The target was the protein component of ribonuclease P, the enzyme that trims the leader from precursor tRNAs; the chain used may be one domain of it. The binder was a minibinder of 80 residues.

Target sequence: MLAGAHRITAGDDYKLVVRRGVRIVGPHLVTYLRRNPEKAPARFGFIVAKSIGGAVRRNRVRRRLKAASFALLGSTRPGTDVVIRALPSSTDAPWSILHAELSDALEKFQRTSGPSGAGKNQATIRLDR
Starting design: MKKLKSEATLTKGDNYADMNIKFVDGDDVYKFSISKKFLLISYKEIFKEITEMDELSDELRKNMLELFEIFYEAFKKFIQ

A model of the two together, with the target as the first chain:
Amino acid sequence: MLAGAHRITAGDDYKLVVRRGVRIVGPHLVTYLRRNPEKAPARFGFIVAKSIGGAVRRNRVRRRLKAASFALLGSTRPGTDVVIRALPSSTDAPWSILHAELSDALEKFQRTSGPSGAGKNQATIRLDR
Amino acid sequence: MKKLKSEATLTKGDNYADMNIKFVDGDDVYKFSISKKFLLISYKEIFKEITEMDELSDELRKNMLELFEIFYEAFKKFIQ
């Protein structure tokens, strides 16, 4: 299980990650990721809304996401805050699918933070309103 | 009239394609990432999220959705 040092518990911290982090969207999860500027351990938070289902289903989804986060803790860089929002389809997804989706989100976040600019096939569009 | 700044970075490799979008409205920054792997689902979820964000003014929401649509169409061409 995730120790307290690896948990996001404050509502303002949740809001900060959701508002300022990168939103990576998959079929079962939306993963919000943000660098924690201090040298703190990786922290995980979970959002399982009432729209997911009844309390039993929500608790099961939350438990599975906590387990997936614990399994990925060793491959998550320190100083990373992660908030995981369960989508309705997550109630029917196997644990292995949720784990893989979260793993993919973490990998993508690490890839986009690379400054080397491997730059193989990249385009940038800037628009103002 | 130019209050919302936006940037989309489109990248692709052998097994992936990603679009990373940043909207900047003053001090507020909103970031979204969409992948070829989950193209339609990501579009629908991001559209819904912007629509439901209570903190956005009607003008900001409209502008973000319009720019998102333009970026999404560009991404579809980029990954063809």

The site had three parts. One was a target strand from Asn121 to Arg129. The second was another strand, around Val22 to Val25, with Val30, Arg85 and Leu87 nearby. The third was a helix carrying Asp104, Lys108 and Arg111. Much of this surface was positively charged, with nonpolar patches between the charges. In the starting model, the binder's first strand paired with the first of these, its third strand paired with the second, and its two helices packed across both.

Everything here was computed, not measured: a model predicted each complex, and each effect came from comparing how favorable the predicted interfaces looked. The reference was the best design so far, and a design replaced it only if predicted to bind better.

### Design 1: position 7

In silico, Glu7→Thr was not expected to alter affinity for the target, so the reference stayed. Glu7, on the binder's first strand, had packed on the target's Thr124 and Arg126 and formed a salt bridge with Arg126. Thr7 only grazed Thr124, Ile125 and Arg126. Thr has no charge to offer an arginine, so that salt bridge probably added little overall.

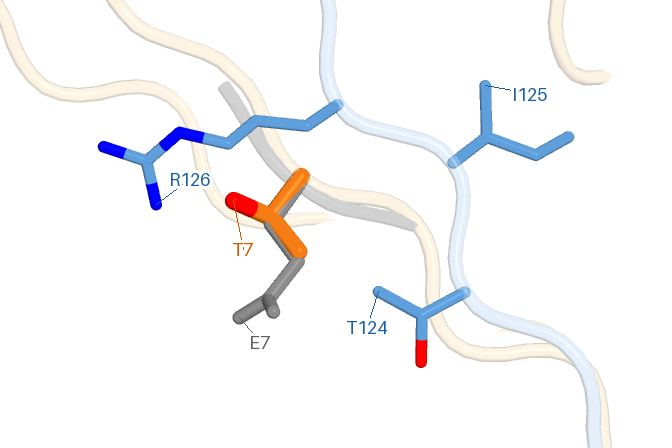
Glu7→Thr, with the old side chain in gray, the new one in orange and the target's Thr124, Ile125 and Arg126 in blue. These views use one predicted model apiece and draw its polar contacts as dashes; the text counts only contacts that most of the models share.

### Design 2: positions 9 and 10

Binding by the Thr9→Glu + Leu10→Ala variant was predicted to trail that of the reference, which was kept. Both residues sat on the first strand. Thr9 had packed on the target's Gln122, while Leu10 had paired through its backbone with Ala123 and packed on Ile125. The new complex was not modelled reliably enough to read its contacts. Ala is smaller than Leu and may have covered Ile125 less well, but the two changes were not separated.

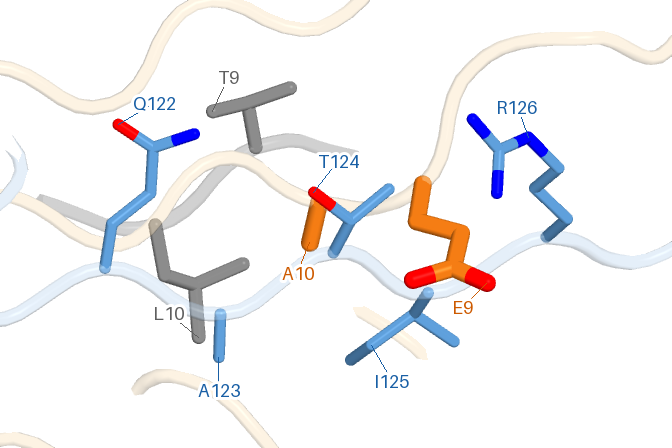
Thr9→Glu and Leu10→Ala, laid onto the earlier design's pose, with the target's Gln122, Ala123, Thr124, Ile125 and Arg126.

### Design 3: position 31

Lys31→Met was predicted to leave the binder's hold on the target looser than the reference's, and it was dropped. Lys31, on the third strand, had packed on the target's Val22 and bonded with Arg23 through its backbone. Met31 kept the packing and the strand pairing, but lost one further backbone hydrogen bond. Elsewhere, Ser42 no longer packed on Val25, and Glu49 lost its salt bridge with Arg85. That lost charge pair may have mattered more than anything at position 31 itself.

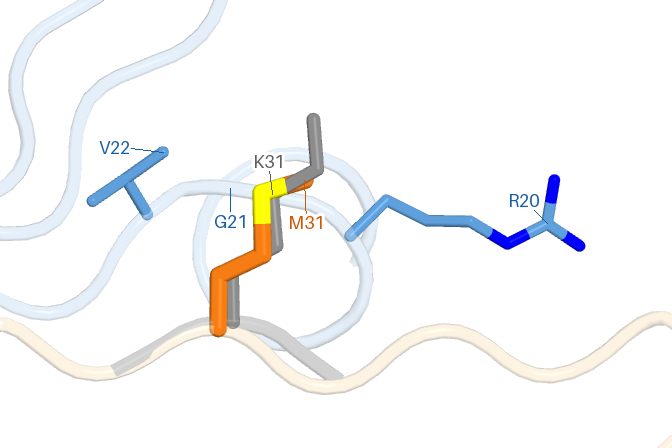
Lys31→Met, with the target's Arg20, Gly21 and Val22.

### Design 4: positions 31 and 41

Judged against the reference, the Lys31→Arg + Ile41→Asp variant's predicted hold on the target was neither firmer nor looser, so the reference stood. Arg31 kept every contact Lys31 had made with Val22 and Arg23, plausibly because it is also long and positively charged. Asp41, at the start of the first helix, still packed on the target's Pro27, as Ile41 had. Away from the changes, the binder's Glu55 lost its contacts with Arg19.

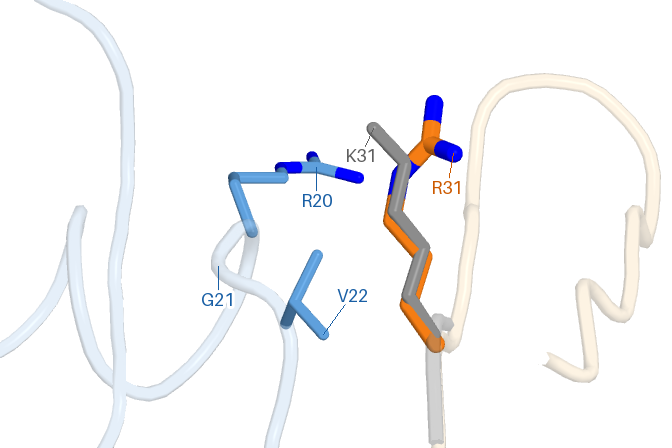
Lys31→Arg, with the target's Arg20, Gly21 and Val22.

### Design 5: positions 4, 18 and 42

From what the model said, Leu4→Gln + Asp18→Ile + Ser42→Val likely diminished binding, and by a wide margin; the reference stayed. Leu4 had paired with the target's Arg129 through its backbone. Asp18, on the second strand, had formed salt bridges with Lys108 and Arg111, and Ser42's side chain had bonded to the backbone of Val25. No dependable pose came back for the variant. Ile cannot answer two positive charges as Asp does, which may have contributed, but nothing isolated it.

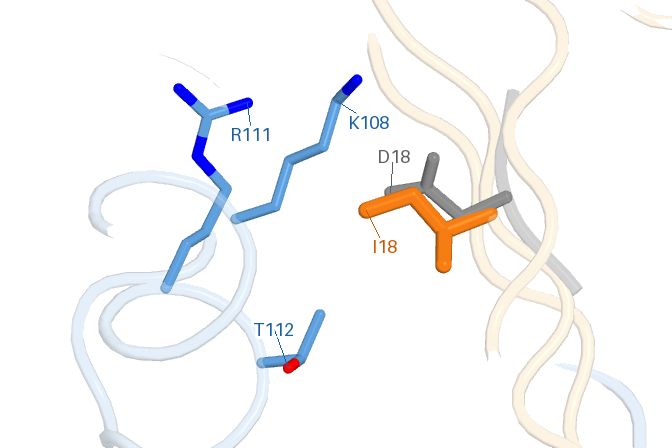
Asp18→Ile, with the target's Lys108, Arg111 and Thr112.

### Design 6: positions 38 and 67

In silico, Phe38→Tyr + Leu67→Phe was expected to raise affinity for the target, and this design became the reference. Tyr38, in the loop before the first helix, still packed on the target's Gly26 and Pro27 and added a hydrogen bond to Asp104. Phe67, on the second helix, kept Leu67's packing on Leu127 and Arg129 and reached Asp128 too. The binder's Asn63 also gained a hydrogen bond to Arg129, while Glu55 stopped packing on Arg19. Tyr's hydroxyl gave Asp104 a polar partner, a likely help, though the two changes shared the gain.

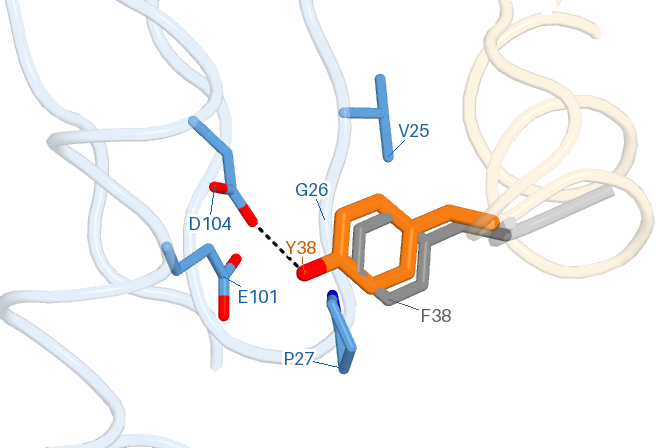
Phe38→Tyr, with the target's Val25, Gly26, Pro27, Glu101 and Asp104.

### Design 7: positions 8 and 29

Binding by the Ala8→Glu + Val29→Leu variant was predicted to trail that of the reference by a long way, and the reference stayed. Ala8, mid-strand, had paired with the target's Ile125 through its backbone. Val29, on the third strand, had only brushed Arg19 and Arg20. The new pose was too uncertain to read. Putting a larger, charged side chain in place of Ala8 may have disturbed the strand, but the pair was tested only together.

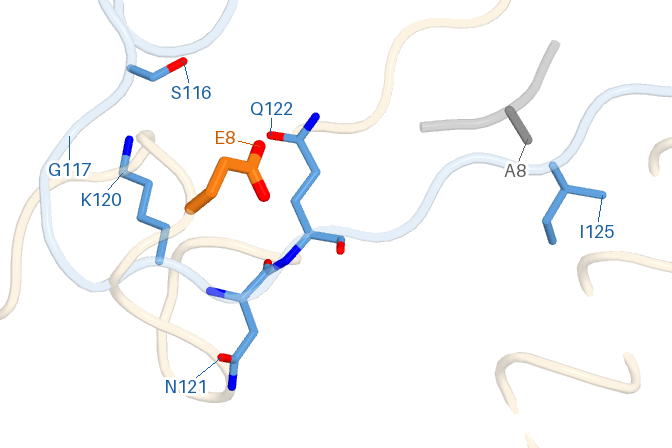
Ala8→Glu, laid onto the earlier design's pose, with the target's Ser116, Gly117, Lys120, Asn121, Gln122 and Ile125.

### Design 8: positions 29 and 66

Val29→Ile + Glu66→Gln was predicted to leave the binder's hold on the target as it was, and the reference did not change. Ile29 touched Arg19 and Arg20 as lightly as Val29 had. On the second helix, Glu66's salt bridge with the target's Arg129 became a hydrogen bond from Gln66. Gln is still polar, which may be why it could stand in for Glu there.

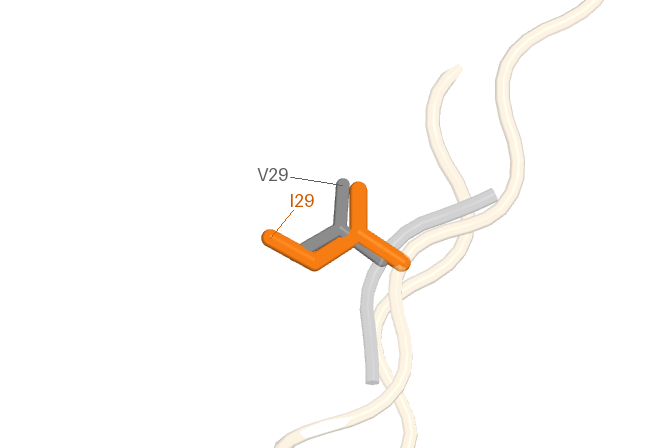
Val29→Ile, where no target residue lay close enough to be drawn.

### Design 9: positions 7, 16 and 45

Judged against the reference, the Glu7→Arg + Tyr16→Pro + Glu45→His variant's predicted hold on the target was far looser, so it was set aside. Arg7 packed on the target's Arg126 and Asp128 and formed a salt bridge with Asp128, but it also sat near the like charge of Arg126. Pro16 lost Tyr16's packing on Arg111. His45, on the first helix, kept Val25 and Val30 but lost Leu87 and the salt bridge with Arg85. The pose shifted, and the binder's Lys5 replaced Lys3 in pairing with Arg129. Repulsion between Arg7 and Arg126 was one plausible cause among three changes.

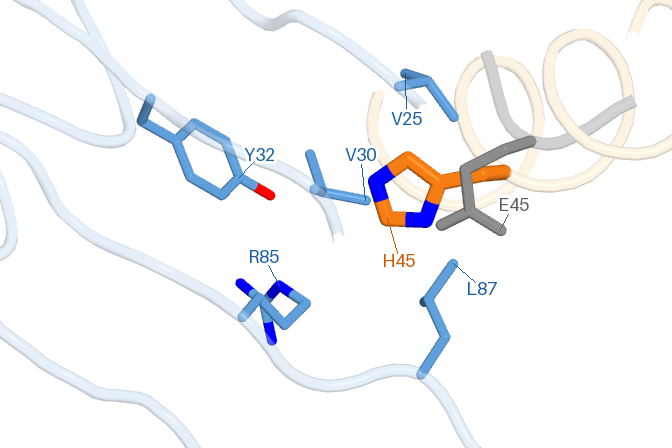
Glu45→His, with the target's Val25, Val30, Tyr32, Arg85 and Leu87.

### Design 10: position 41

From what the model said, Ile41→Asp likely enhanced binding, and it became the reference. Asp41 packed on the target's Pro27 just as Ile41 had, and the one new contact was the binder's Lys37 packing on Asp104. These contacts explained little of the gain. A negative charge may simply have suited a target surface so rich in arginine and lysine.

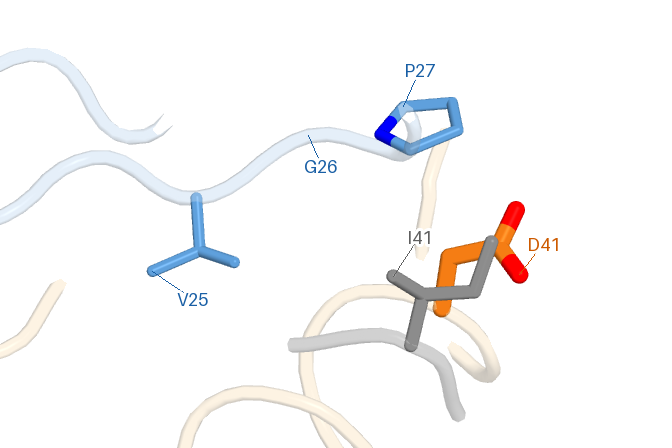
Ile41→Asp, with the target's Val25, Gly26 and Pro27.

### Design 11: positions 7, 31 and 67

In silico, Glu7→Thr + Lys31→Ile + Phe67→Leu was expected to lower affinity for the target sharply, and the reference stayed. Thr7 kept some packing on the target's Arg126 but lost the salt bridge. Ile31 kept both the packing on Val22 and the pairing with Arg23. Leu67 no longer reached Asp128, and the binder's Asn63 lost its hydrogen bond to Arg129. The smaller, non-aromatic Leu probably covered less of the target, yet these losses looked modest for so large a drop, and no single change could be blamed.

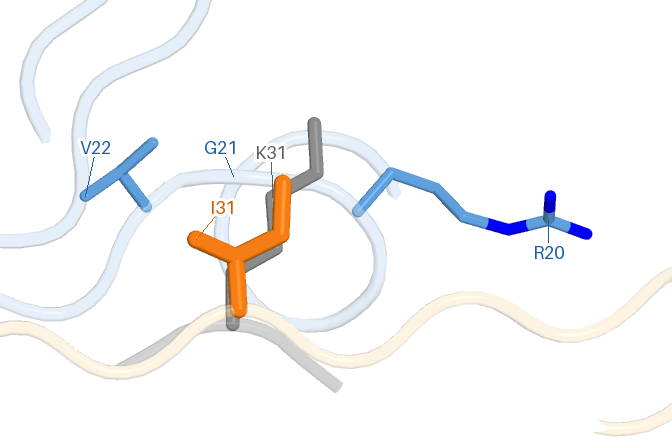
Lys31→Ile, with the target's Arg20, Gly21 and Val22.

### Design 12: positions 16, 32 and 67

Binding by the Tyr16→Phe + Phe32→Ile + Phe67→Trp variant was predicted to resemble that of the reference, which was retained. Phe16 still packed on the target's Arg111 and added Lys120. Ile32, on the third strand, merely skimmed Arg23, where Phe32 had packed. Trp67 held the same three residues as Phe67: Leu127, Asp128 and Arg129. Trp is also large and aromatic, which would fit that unchanged set of contacts.

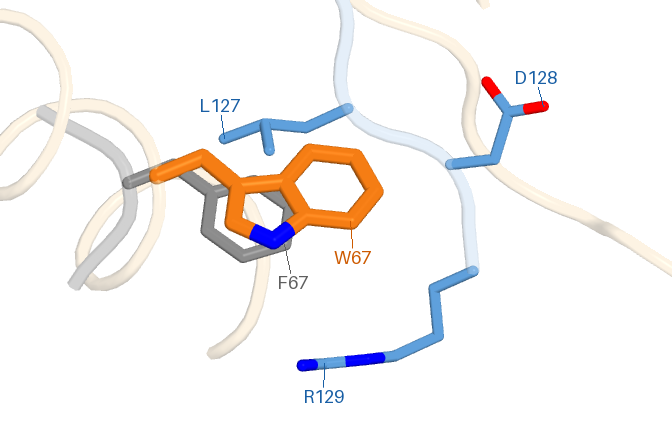
Phe67→Trp, with the target's Leu127, Asp128 and Arg129.

### Design 13: positions 2 and 20

Lys2→Pro + Asn20→Asp was predicted to leave the binder's hold on the target tighter, and this design became the reference. Near the binder's start, Lys2 had packed on the target's Arg129; Pro2 packed on Asp128 as well. On the second strand, Asn20 had only grazed Lys108 and Thr112, whereas Asp20 formed a salt bridge with Lys108. The binder's Thr11 gained a hydrogen bond to Gln122, and Ile34 lost a backbone one to Lys108. Asp's negative charge beside Lys108 was a likely contributor, though Pro2 was not ruled out.

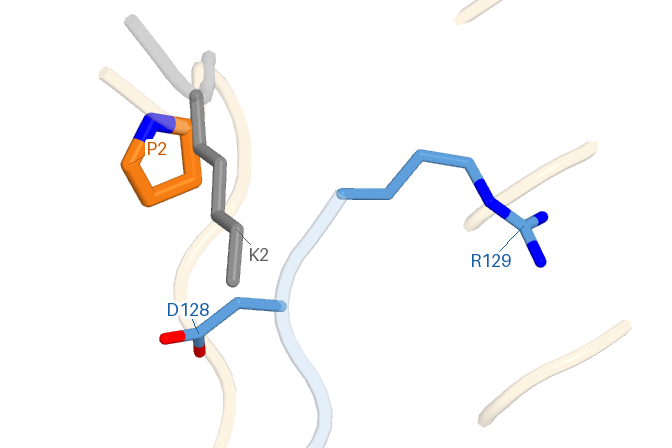
Lys2→Pro, with the target's Asp128 and Arg129.

### Design 14: positions 2, 31 and 41

Judged against the reference, the Pro2→Lys + Lys31→Pro + Asp41→Leu variant's predicted hold on the target was much looser, and it was not kept. Lys2 held Pro2's contacts and added a salt bridge with the target's Asp128. Pro31 packed on Arg20 and Val22 but lost the full strand pairing with Arg23, keeping one backbone hydrogen bond. Leu41 still packed on Pro27. Meanwhile, the binder's Lys37 and Tyr38 lost contacts with Asp104. Proline fits poorly into paired strands, so it was a reasonable suspect, though not an isolated one.

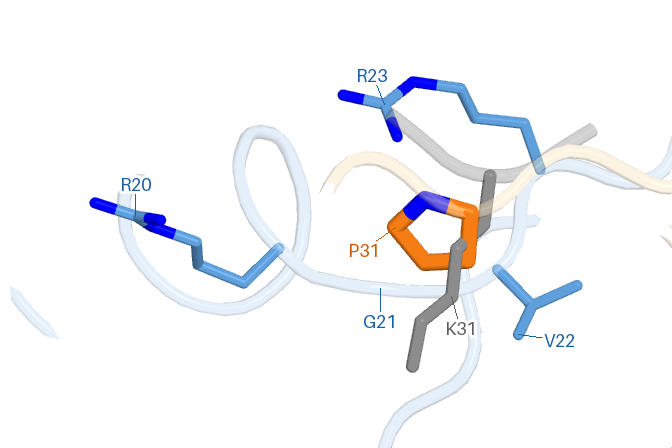
Lys31→Pro, with the target's Arg20, Gly21, Val22 and Arg23.

### Design 15: positions 8 and 34

From what the model said, Ala8→Lys + Ile34→Phe likely diminished binding, again by a large amount, and the reference held. Lys8 lost Ala8's backbone pairing with the target's Ile125 and only skimmed Asn121 and Gln122. Phe34, on the third strand, touched Lys108 as faintly as Ile34 had. The pose shifted, costing Pro2's packing on Asp128 and Arg129 and Lys3's pairing with Arg129. A long, charged side chain in place of small Ala8 may have upset the strand, but Phe34 came with it.

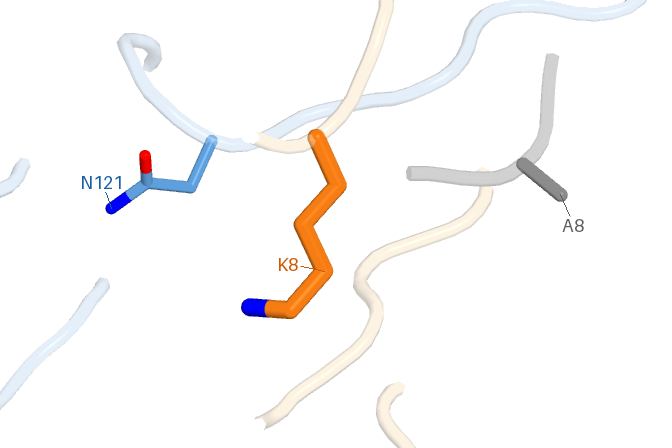
Ala8→Lys, with the old binder laid onto the new pose and the target's Asn121.

### Design 16: position 71

In silico, Phe71→His was expected to lower affinity for the target, so the reference stayed. Phe71, on the second helix, had packed on the target's Ile125 and Leu127; His71 kept only Leu127. The first strand's pairing also moved along the target: Ser6 now paired with Arg129, Ala8 with Leu127 and Leu10 with Ile125, while the contacts of Pro2 and Lys3 were lost. His is more polar than Phe and probably suited this nonpolar patch less.

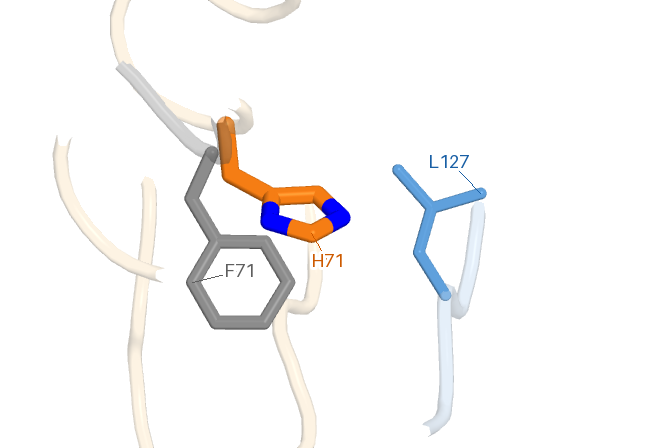
Phe71→His, with the old binder laid onto the new pose and the target's Leu127.

### Design 17: position 10

Binding by the Leu10→Lys variant was predicted to trail that of the reference, which was kept. Leu10 had paired with the target's Ala123 through its backbone, and Lys10 held no lasting contact. The pose shifted: the binder's Asp20 paired with Asn121 and Ala123 instead, Met19 packed on Asn121, and Pro2 and Lys3 lost their contacts. A charged side chain was probably a poor substitute for a nonpolar one here.

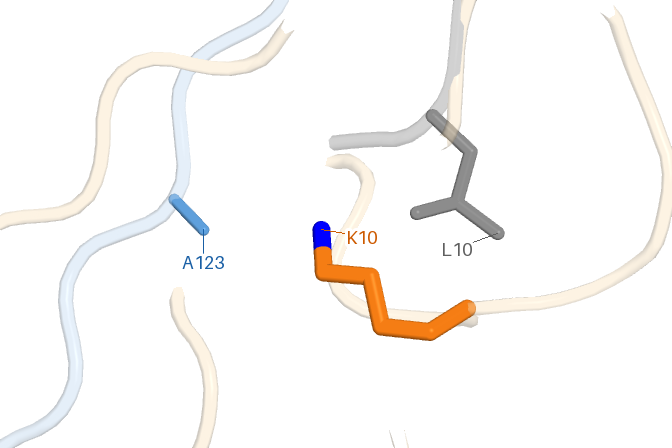
Leu10→Lys, with the old binder laid onto the new pose and the target's Ala123.

### Design 18: positions 42, 45 and 63

Ser42→Gly + Glu45→Val + Asn63→Asp was predicted to leave the binder's hold on the target tighter, and this design became the reference. Gly42 gave up Ser42's hydrogen bond to the backbone of the target's Val25 and only grazed that residue. Val45 kept Glu45's packing on Val25 and Leu87 but not on Val30. On the second helix, Asp63 replaced Asn63's hydrogen bond to Arg129 with a salt bridge. The binder's Ser33 gained a backbone pairing with Val25 and lost a hydrogen bond to Lys108. The new charge opposite Arg129 probably helped, though the three changes were not separated.

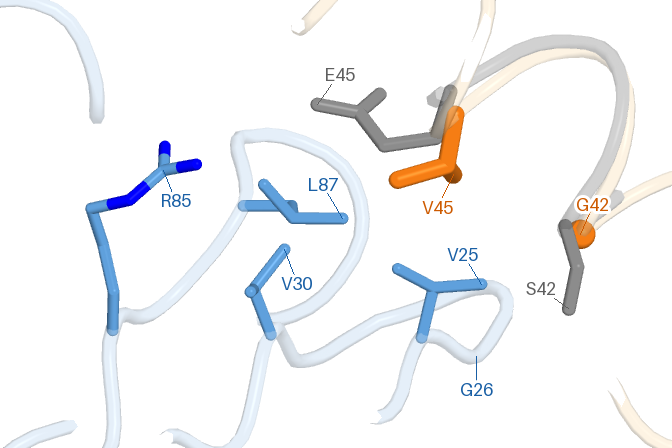
Ser42→Gly and Glu45→Val, with the target's Val25, Gly26, Val30, Arg85 and Leu87.

### Design 19: positions 2 and 33

Judged against the reference, the Pro2→Ile + Ser33→Asn variant's predicted hold on the target was neither firmer nor looser, and the reference stood. Ile2 packed on the target's Asp128, where Pro2 had only skimmed Asp128 and Arg129. Asn33 kept Ser33's backbone pairing with Arg23 and Val25 and its packing on Ile24, and added Lys108. The binder's Lys12 also packed on Asn121. The contacts did not explain why these additions brought no predicted gain.

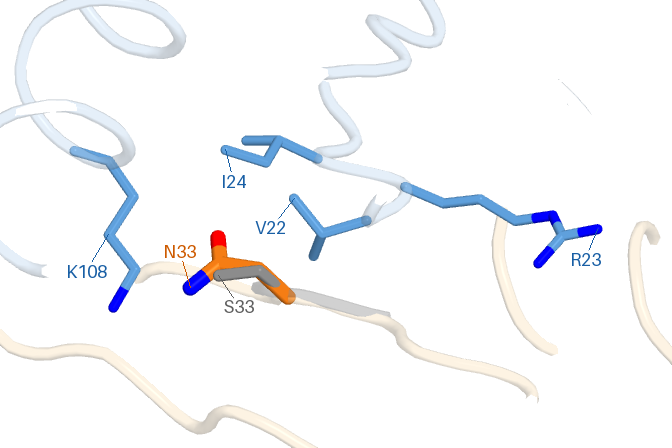
Ser33→Asn, with the target's Val22, Arg23, Ile24 and Lys108.

### The best design

The best design overall was the one with Ser42→Gly + Glu45→Val + Asn63→Asp, built on the earlier accepted changes. It was predicted to bind far better than the starting design, through a confidently modelled interface.

Final design: MPKLKSEATLTKGDNYADMDIKFVDGDDVYKFSISKKYLLDGYKVIFKEITEMDELSDELRKDMLEFFEIFYEAFKKFIQ

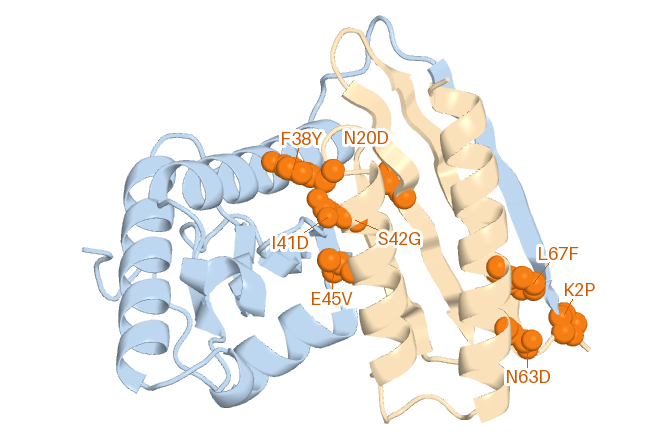
The whole final complex, with the target in pale blue, the binder in pale orange and the side chains that differ from the start as orange spheres.

### What this target wanted from a binder

The predictions favored a first strand, from Lys3 to Lys12, that stayed paired with the target's Asn121 to Arg129. Leu10 needed to stay nonpolar: Lys alone was predicted to weaken binding. Ala8 was best left small, although both charged replacements came with other changes. Position 7 was more forgiving, since Thr alone cost nothing.

Behind that strand, the second helix favored aromatic side chains. Phe71 suited Ile125 and Leu127 better than His did. At position 67, Phe arrived with a gain and Trp was tolerated, both in combinations. Acids at 63 and 66 suited Arg129, though Gln66 seemed to serve as well.

On the second strand, Asp18 and Asp20 offered negative charge to Lys108 and Arg111; the evidence for both came from combinations. On the third, Lys31 was predicted to be better than Met, with Arg apparently tolerated. Around the first helix, Asp41 improved on Ile when tested alone, while Tyr38, facing Asp104, and Val45, against Val25 and Leu87, came with gains they shared.

The predictions advised against Lys at 10, His at 71 and Met at 31. They also counselled caution, with less certainty, about proline in the pairing strands, positive charge beside Arg126 and loss of the acid at 18.